# Nanobody changes at the surface of an ArpU family regulator

The target is an ArpU family transcriptional regulator from Weissella ceti.

Target sequence: MALLPELDKRKTIDNVRYLFEKELPRLENMARVSLGSPTISNMPSSRPDGNGNDQKFTDAIWAKNIITNIKAACEYMPEPYRTMLKLRYFDKLTWQAIEERMYISERVGQKRIEQAFMYFAESFYETDDLRVNK

Starting nanobody, numbered sequentially like the target: QVQLQESGGGLVQAGGSLRLSCAASGSITKGSAMTWYRQAPGKQREWVATMVYYYEDEYASSVEGRFTLSRDNAKNTVYLQMNSLKPEDTAVYYCNLRTLSDRYWGQGTQVTVSS

In silico complex, binder last:
Amino acid sequence: MALLPELDKRKTIDNVRYLFEKELPRLENMARVSLGSPTISNMPSSRPDGNGNDQKFTDAIWAKNIITNIKAACEYMPEPYRTMLKLRYFDKLTWQAIEERMYISERVGQKRIEQAFMYFAESFYETDDLRVNK
Amino acid sequence: QVQLQESGGGLVQAGGSLRLSCAASGSITKGSAMTWYRQAPGKQREWVATMVYYYEDEYASSVEGRFTLSRDNAKNTVYLQMNSLKPEDTAVYYCNLRTLSDRYWGQGTQVTVSS
């Protein structure tokens, strides 16, 4: 008897890839932050004055929170997967640079990034459950 | 498909306190933001305060130091503790929940502060 449900790896990986490749850049725009450093930049520069900009301000707060949740989920991942995601998506290194730094081939790197996505999904579920059960 | 229900409004004398509640019908995740807005008669809706998981709560300058957000995750409820109330705090207070997929509004609760 299994204590935990089996995951659909392909669908789970696809959900995590979509988050990092499609949603994270949009979140960065909403938060007006650069994620190339380990810190999230400041909150929007002005508080609302009550004339209709409230949603942009609250969206920026929300987006910064999601980015912080993503970073927090990465911190609970085992190495080398944590470092690989941080280098790629926060330090913005190319895949070639990551492969050279970590001494791995392109093929090994692609397999490792998919495993990193699986670990990420297990860490991120309290924010958004990207895991898909078989 | 989340429903929000505000409560705790009423009539209070200036200098008094009220605690507003916003109860959600479903789980509030770490990816959610809960925001209080208010609208006085004849005025535009005004942002009051926002709660998120990993950031300090944010407050409008007009309420900072007087209002405090808190939550009870077991009840899926966010609270707004309003102290040192002033007549200019009189408004209908609305809660708003931003999730990853959508935004939800409550129907509002009236707060009236008499001088």
């Amino acid at each position: 008897m299994a204590l935990l449900p089996e995951l659909d790896k392909r669908k789970t990986i696809d959900n995590v890839r979509y988050l990092f490749e499609k949603e994270l850049p949009r979140l960065e725009n909403m938060a007006r932050v650069s994620l190339g450093s380990p810190t999230i930049s400041n909150m929007p520069s002005s508080r609302p004055d009550g004339n209709g900009n409230d949603q942009k301000f609250t969206d920026a707060i929300w987006a910064k929170n999601i980015i912080t949740n993503i970073k927090a989920a990465c911190e609970y991942m085992p190495e080398p997967y944590r470092t690989m995601l941080k280098l790629r998506y926060f330090d913005k290194l190319t895949w070639q640079a990551i492969e050279e730094r970590m001494y791995i081939s392109e093929r090994v790197g692609q397999k490792r990034i998919e495993q990193a996505f699986m670990y990420f999904a297990e860490s991120f579920y309290e924010t958004d459950d990207l895991r898909v059960n078989k | 498909q989340v429903q929000l229900q505000e409560s705790g409004g009423g009539l209070v004398q200036a200098g008094g306190s009220l605690r507003l509640s916003c109860a959600a019908s479903g789980s509030i995740t770490k990816g959610s933001a809960m925001t209080w807005y208010r609208q006085a008669p004849g005025k535009q809706r005004e942002w009051v305060a926002t709660m998120v998981y990993y950031y300090e709560d944010e407050y409008a300058s007009s309420v900072e130091g007087r209002f405090t957000l808190s939550r009870d995750n077991a009840k899926n409820t966010v609270y707004l503790q309003m102290n040192s109330l002033k007549p200019e705090d009189t408004a209908v207070y609305y809660c708003n929940l931003r999730t990853l997929s959508d935004r939800y509004w409550g129907q509002g609760t009236q707060v009236t502060v008499s001088s």

All structures and binding effects described here come from prediction rather than measurement.

## Round 1: T29H, T50L and Y54T

The binder's Thr29, in CDR1, grazes target Glu126 and Thr127. In CDR2, Thr50 rests on target Ile61, and Tyr54 lies against target Thr68, Asn69 and Ala72.

Predicted affinity holds steady, and the starting design stays. His29 remains peripheral, Leu50 adds contact with target Thr58, and Thr54 trades ring packing for hydrogen bonds to target Asn65 and Asn69. Gains and losses may cancel.

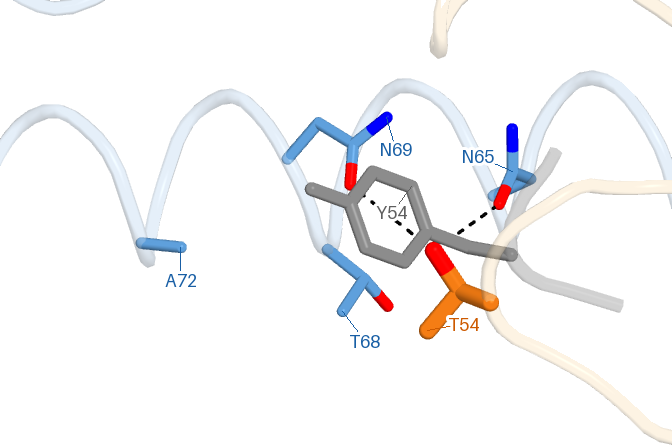
Y54T beside target Asn65, Thr68, Asn69 and Ala72, with the old side chain gray, the new one orange and target residues blue. The close-ups each come from a single predicted structure, whose polar contacts are dashed; the text counts only contacts that most of the models share.

## Round 2: R103W

Arg103, in the binder's CDR3, touches target Gln55 and forms a salt bridge with target Asp59.

Predicted affinity falls sharply, and the change is dropped. No reliable binding arrangement emerges. A rigid indole may fit poorly where a flexible side chain lay along this polar patch.

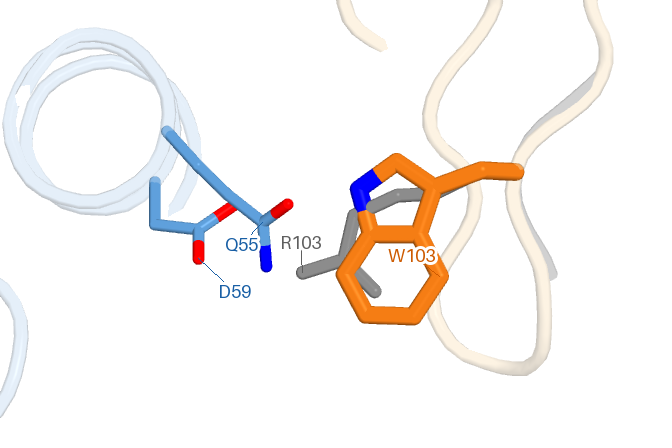
R103W laid onto the earlier design's pose, near target Gln55 and Asp59.

## Round 3: K30D, Y55L and S101R

The binder's Lys30 pairs with target Glu126, while its backbone hydrogen-bonds to target Asn65 and Asn69. Tyr55 in CDR2 leans on target Lys64 and Asn65, and Ser101 in CDR3 has no lasting partner.

Predicted binding is stronger, and all three changes are carried forward. Asp30 gives up the salt bridge but adds hydrogen bonds to target Asn69 and Thr127. Leu55 keeps the tyrosine's partners, and Arg101 forms a salt bridge with target Asp128, although binder Leu100 loses contact with target Trp62. The new polar pairings plausibly help, but no single change can be credited.

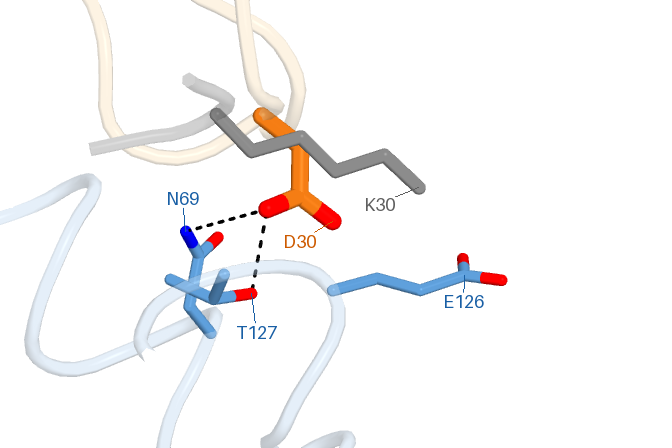
K30D with target Asn69, Glu126 and Thr127.

## Round 4: Y54F, T99F and L100I

Binder Tyr54 now covers target Thr68 and Asn69. In CDR3, Thr99 brushes target Trp62, and Leu100 nestles against target Ile66, Thr127 and Asp128.

The combination is predicted to be very harmful and is discarded. Phe54 keeps the ring's contacts and Phe99 remains marginal, while Ile100 loses target Thr127 and binder Tyr53 loses its backbone hydrogen bond to target Asn65. These modest differences do not clearly explain so large an effect.

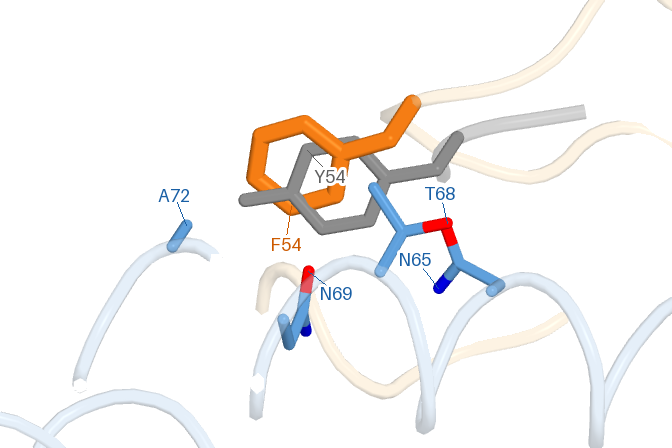
Y54F with target Asn65, Thr68, Asn69 and Ala72.

## Round 5: G31H, Y54H and R101G

The backbone of binder Gly31, in CDR1, hydrogen-bonds to target Trp62. Tyr54 sits on target Thr68 and Asn69, and Arg101 pairs with target Asp128.

Predicted affinity decreases greatly, so none of these is kept. The complex cannot be modelled with confidence. Histidine may crowd the close approach that glycine allows, and Gly101 cannot form a salt bridge, but the causes are not separable.

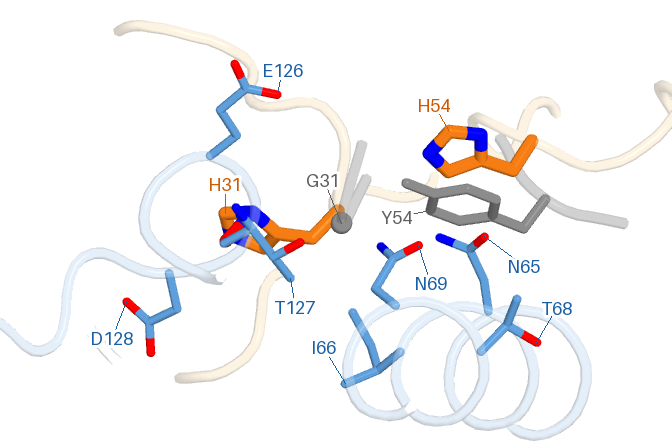
G31H and Y54H with target Asn65, Ile66, Thr68, Asn69 and Glu126 to Asp128.

## Round 6: L100S

The binder's Leu100 fills space beside target Ile66, Thr127 and Asp128.

Predicted binding is weaker, and leucine stays. Ser100 only skims target Trp62 and Asp128. Small and polar, it probably cannot replace leucine's hydrophobic contact with target Ile66.

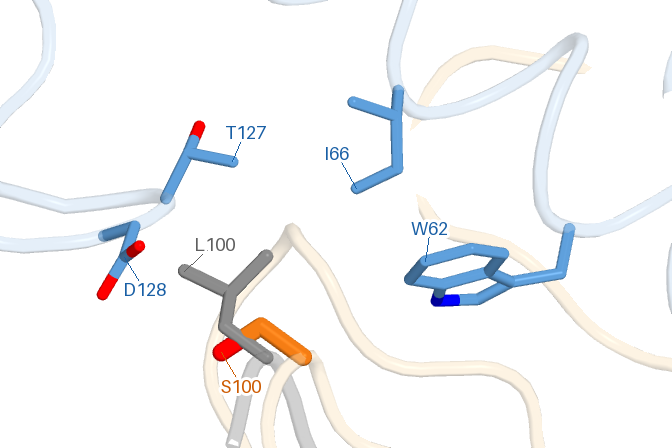
L100S among target Trp62, Ile66, Thr127 and Asp128.

## Round 7: T50R

Binder Thr50 sits against Ile61 on a target helix.

Predicted affinity falls steeply, and the change is rejected. The nanobody finds no convincing placement. Since leucine was accommodated here in round 1, the likely difficulty is arginine's length and charge against a nonpolar surface.

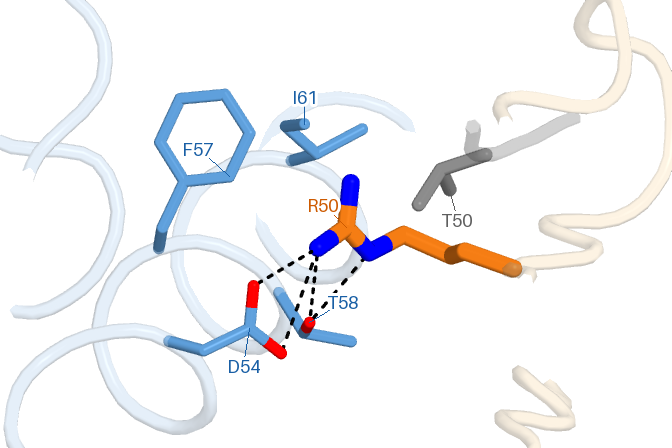
T50R with target Asp54, Phe57, Thr58 and Ile61.

## Round 8: T29I, D30T and T50L

Binder Thr29 lies at the fringe of target Glu126 and Thr127, Asp30 hydrogen-bonds to target Asn69 and Thr127, and Thr50 meets target Ile61.

Predicted binding is much weaker, leaving the round 3 design in place. Yet Ile29 presses on target Glu126 and Thr127, Thr30 adds hydrogen bonds to their backbone, and Leu50 reaches target Thr58. Backbone bonds from binder position 30 to target Asn69 and from binder Tyr53 to target Asn65 disappear. Those losses may matter, but the contacts leave the size of the decline unexplained.

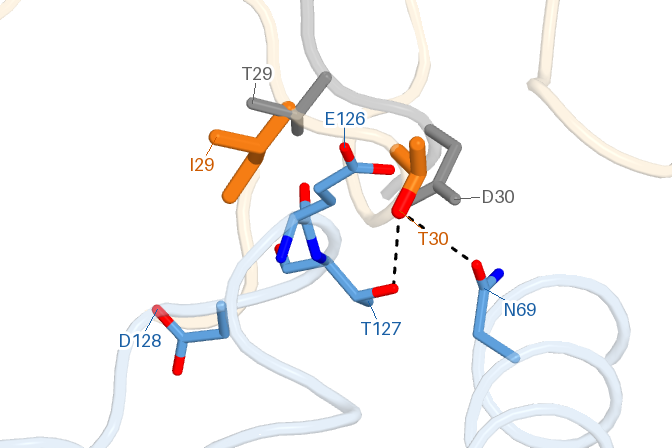
D30T and T29I with target Asn69, Glu126, Thr127 and Asp128.

## Round 9: D30L

The side chain of binder Asp30 hydrogen-bonds to target Asn69 and Thr127.

The change is predicted to be harmless, but offers no gain and is not adopted. Leu30 lies against target Glu126 and Thr127, with a backbone bond to the former. Elsewhere, binder Glu58 and Glu64 gain salt bridges to target Arg47. These contacts may offset the lost hydrogen bonds, suggesting that aspartate is not essential.

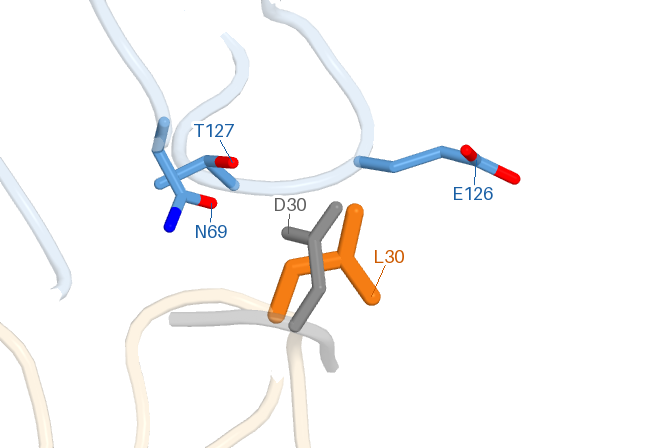
D30L with target Asn69, Glu126 and Thr127.

## Round 10: T29N

Binder Thr29 makes only glancing contact with the target loop bearing Glu126 and Thr127.

Predicted affinity rises, and this becomes the best design so far. Asn29 hydrogen-bonds to the backbone of both target residues and rests against Thr127. Its amide seems to have the reach and geometry to engage the exposed main chain, bonds that neither histidine nor isoleucine made.

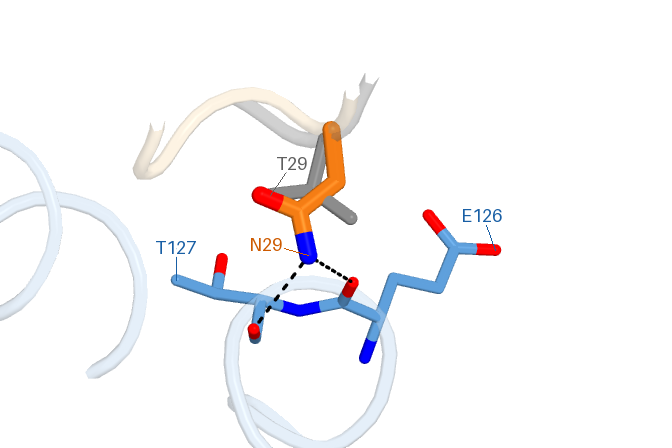
T29N beside target Glu126 and Thr127.

## Round 11: R98Y

In the binder's CDR3, Arg98 lies on target Trp62 and forms a salt bridge with target Asp59.

A large decrease in predicted affinity follows, and arginine is retained. No dependable pose is found. A flexible cation suits a site with an aromatic ring beside an acid, whereas tyrosine is neutral and may be too rigid to fit.

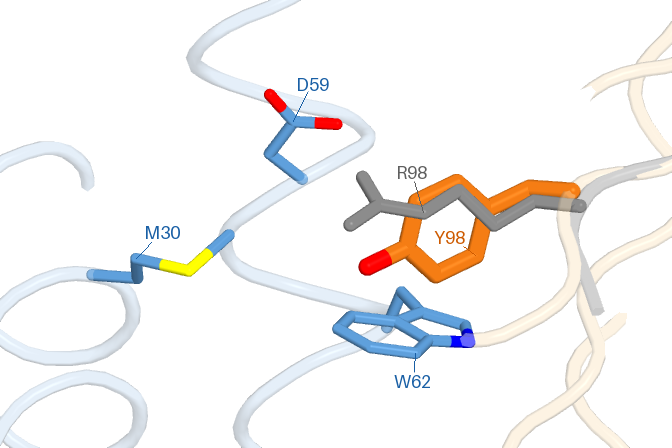
R98Y laid onto the earlier design's pose, near target Met30, Asp59 and Trp62.

## Round 12: Y54N, R98K and R101K

Binder Tyr54 contacts target Asn65, Thr68 and Asn69. Arg98 spans target Asp59 and Trp62, and Arg101 pairs with target Asp128.

Predicted affinity is essentially unchanged, and the round 10 design stands. Asn54 hydrogen-bonds to target Asn69, Lys98 stays on target Trp62 without the salt bridge, and Lys101 has no stable contact. Neither salt bridge appears indispensable in this combination, so round 11 may reflect shape or lost charge more than that particular pairing.

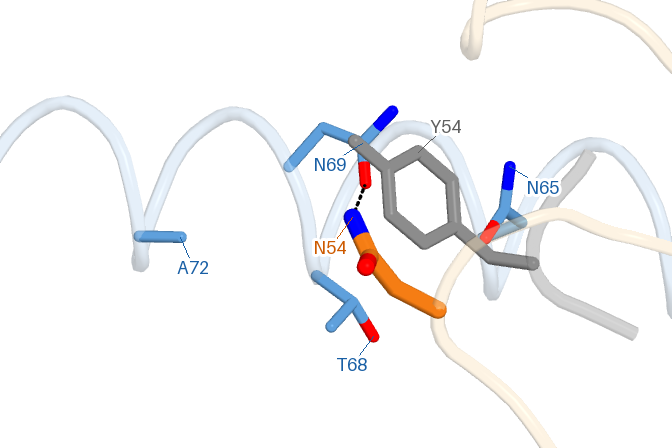
Y54N with target Asn65, Thr68, Asn69 and Ala72.

## Round 13: R103Q

Binder Arg103 reaches target Gln55 and pairs with target Asp59.

Predicted binding is about as strong as before, and the change is not kept. Gln103 makes no persistent target contact, while binder Tyr54 gains contact with target Ala72. This salt bridge also seems dispensable, pointing to tryptophan's bulk as the problem in round 2.

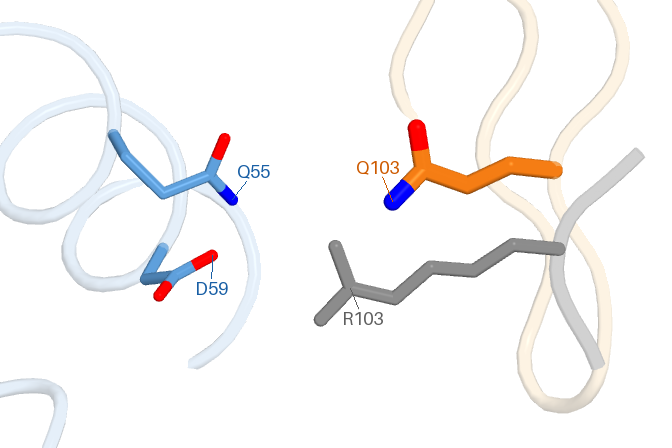
R103Q near target Gln55 and Asp59.

## Round 14: Y54G, L55Y and E58M

In the binder's CDR2, Tyr54 and Leu55 cover target Lys64, Asn65, Thr68 and Asn69. Glu58 touches target Ile61 and forms a salt bridge with target Arg47.

Predicted affinity decreases, and the set is dropped. The nanobody shifts, with Gly54 disengaged, Tyr55 on target Ile61 and Asn65, and Met58 on target Met43, Phe57 and Ile61. Binder Asp30 loses its side-chain hydrogen bonds and nears the like-charged target Glu126. The added nonpolar contact apparently fails to repay these losses.

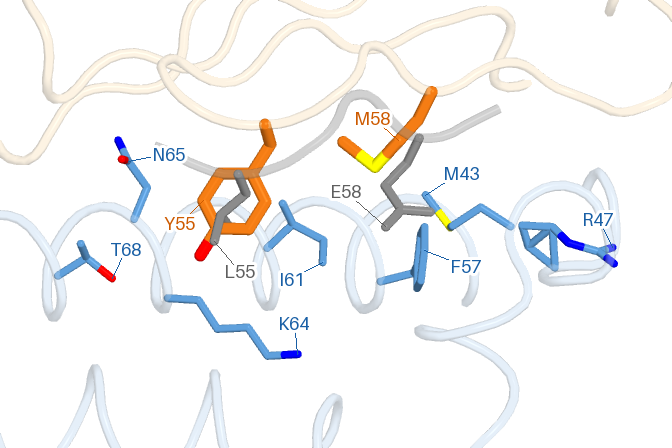
L55Y and E58M with target Met43, Arg47, Phe57, Ile61, Lys64, Asn65 and Thr68.

## Round 15: E58F

Binder Glu58 lies between target Arg47 and Ile61.

This change is predicted to be harmful, so glutamate stays. Phe58 contacts target Asn42, Met43 and Ile61 but cannot form the salt bridge. Like methionine in round 14, it replaces an acid with a nonpolar group, suggesting that negative charge is useful here.

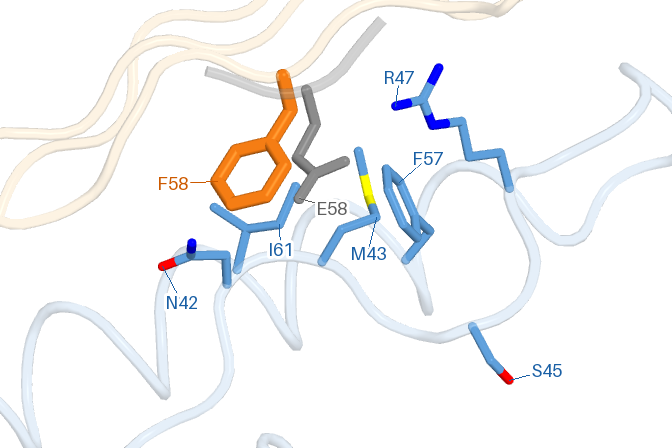
E58F with target Asn42, Met43, Ser45, Arg47, Phe57 and Ile61.

## Round 16: V52Y

Val52, in the binder's CDR2, tucks against target Ile61 and Asn65.

Predicted affinity falls far below that of the best design so far, and valine remains. The variant has no credible docking position. A large ring probably cannot fit where compact valine meets the helix.

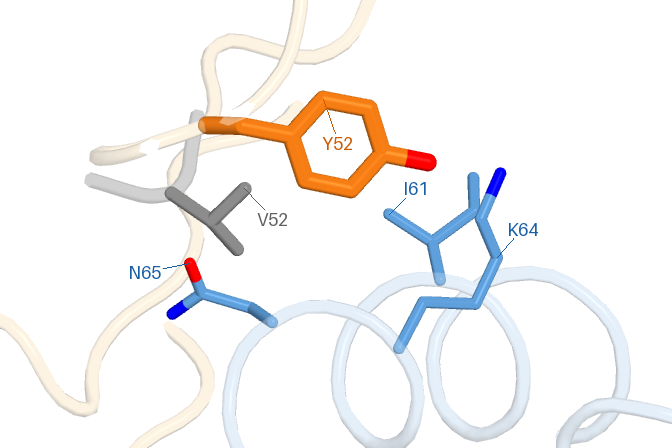
V52Y with target Ile61, Lys64 and Asn65.

## Round 17: G31L, L100S and R101G

Binder Gly31 bonds through its backbone to target Trp62, Leu100 contacts target Ile66, Thr127 and Asp128, and Arg101 pairs with that aspartate.

Together the changes are predicted to be severely harmful, and they are discarded. The binding mode becomes uncertain. L100S already lowered predicted affinity alone, and crowding at position 31 may add to that. However, both this round and round 5 also include R101G, so glycine's importance at 31 remains an inference.

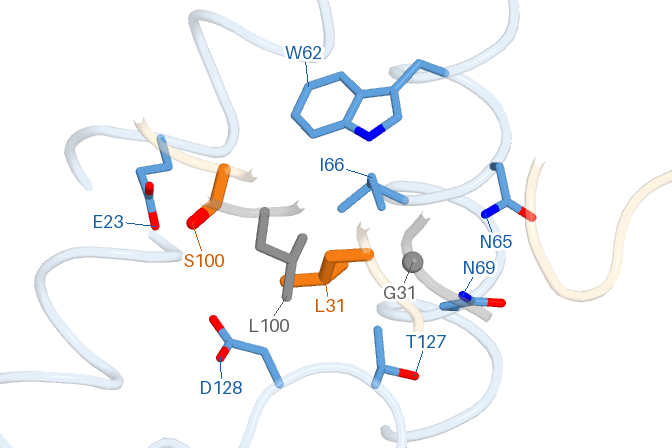
G31L and L100S with target Glu23, Trp62, Asn65, Ile66, Asn69, Thr127 and Asp128.

## Round 18: S32A

Ser32, in the binder's CDR1, has only faint contact with target Trp62 and Asn65.

Predicted affinity neither rises nor falls appreciably, and serine is kept. Ala32 is equally peripheral, so the hydroxyl probably contributes little.

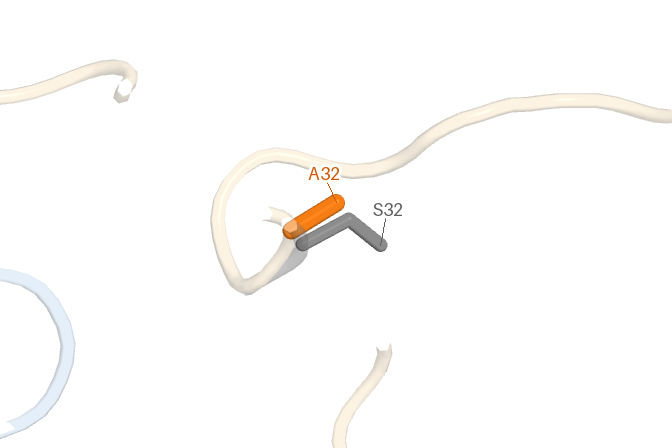
S32A, with no target residue close enough to be drawn.

## The resulting design

The best design overall comes from round 10 and carries T29N, K30D, Y55L and S101R. Its predicted binding is much stronger than the starting nanobody's, and its modelled interface has moderate confidence.

Final sequence: QVQLQESGGGLVQAGGSLRLSCAASGSINDGSAMTWYRQAPGKQREWVATMVYYLEDEYASSVEGRFTLSRDNAKNTVYLQMNSLKPEDTAVYYCNLRTLRDRYWGQGTQVTVSS

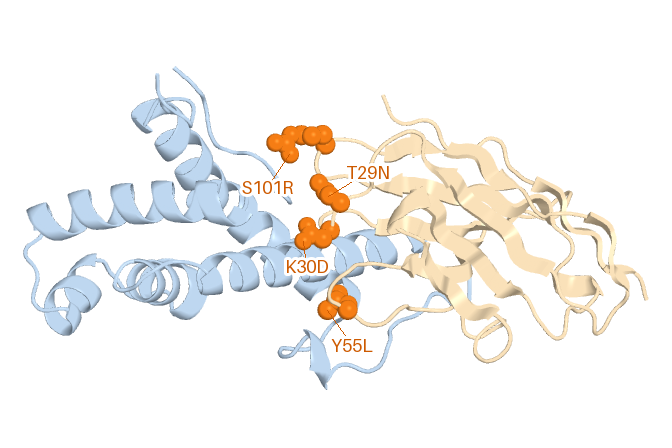
The whole final complex, with the target pale blue, the binder pale orange and side chains that differ from the start as orange spheres.

## What this target wants from a binder

The predictions favor a close fit along the target's helical face from Asp54 to Asn69, with polar contacts to the flanking loops. Binder framework residue Trp47 covers target Pro48, Asp54 and Phe57, though it was never varied. Compact Thr50 and Val52 suit target Ile61, and probably Gly31 suits target Trp62. Binder backbone at 30, 53 and 54 hydrogen-bonds to target Asn65.

At the target's Glu126 to Asp128 loop, the predictions favor asparagine at binder position 29 for backbone hydrogen bonds, and leucine at 100, which also reaches target Ile66. They prefer an acid at binder position 58, facing target Arg47, and a flexible cation at 98, over target Trp62. Binder positions 30, 32, 54, 101 and 103 tolerate some substitutions, and individual salt bridges can be spared.

The changes to avoid are arginine at binder position 50, large rings at 52, 98 or 103, nonpolar replacements at 58, serine at 100 and, less certainly, bulk at 31. Extra contacts alone do not ensure stronger predicted binding.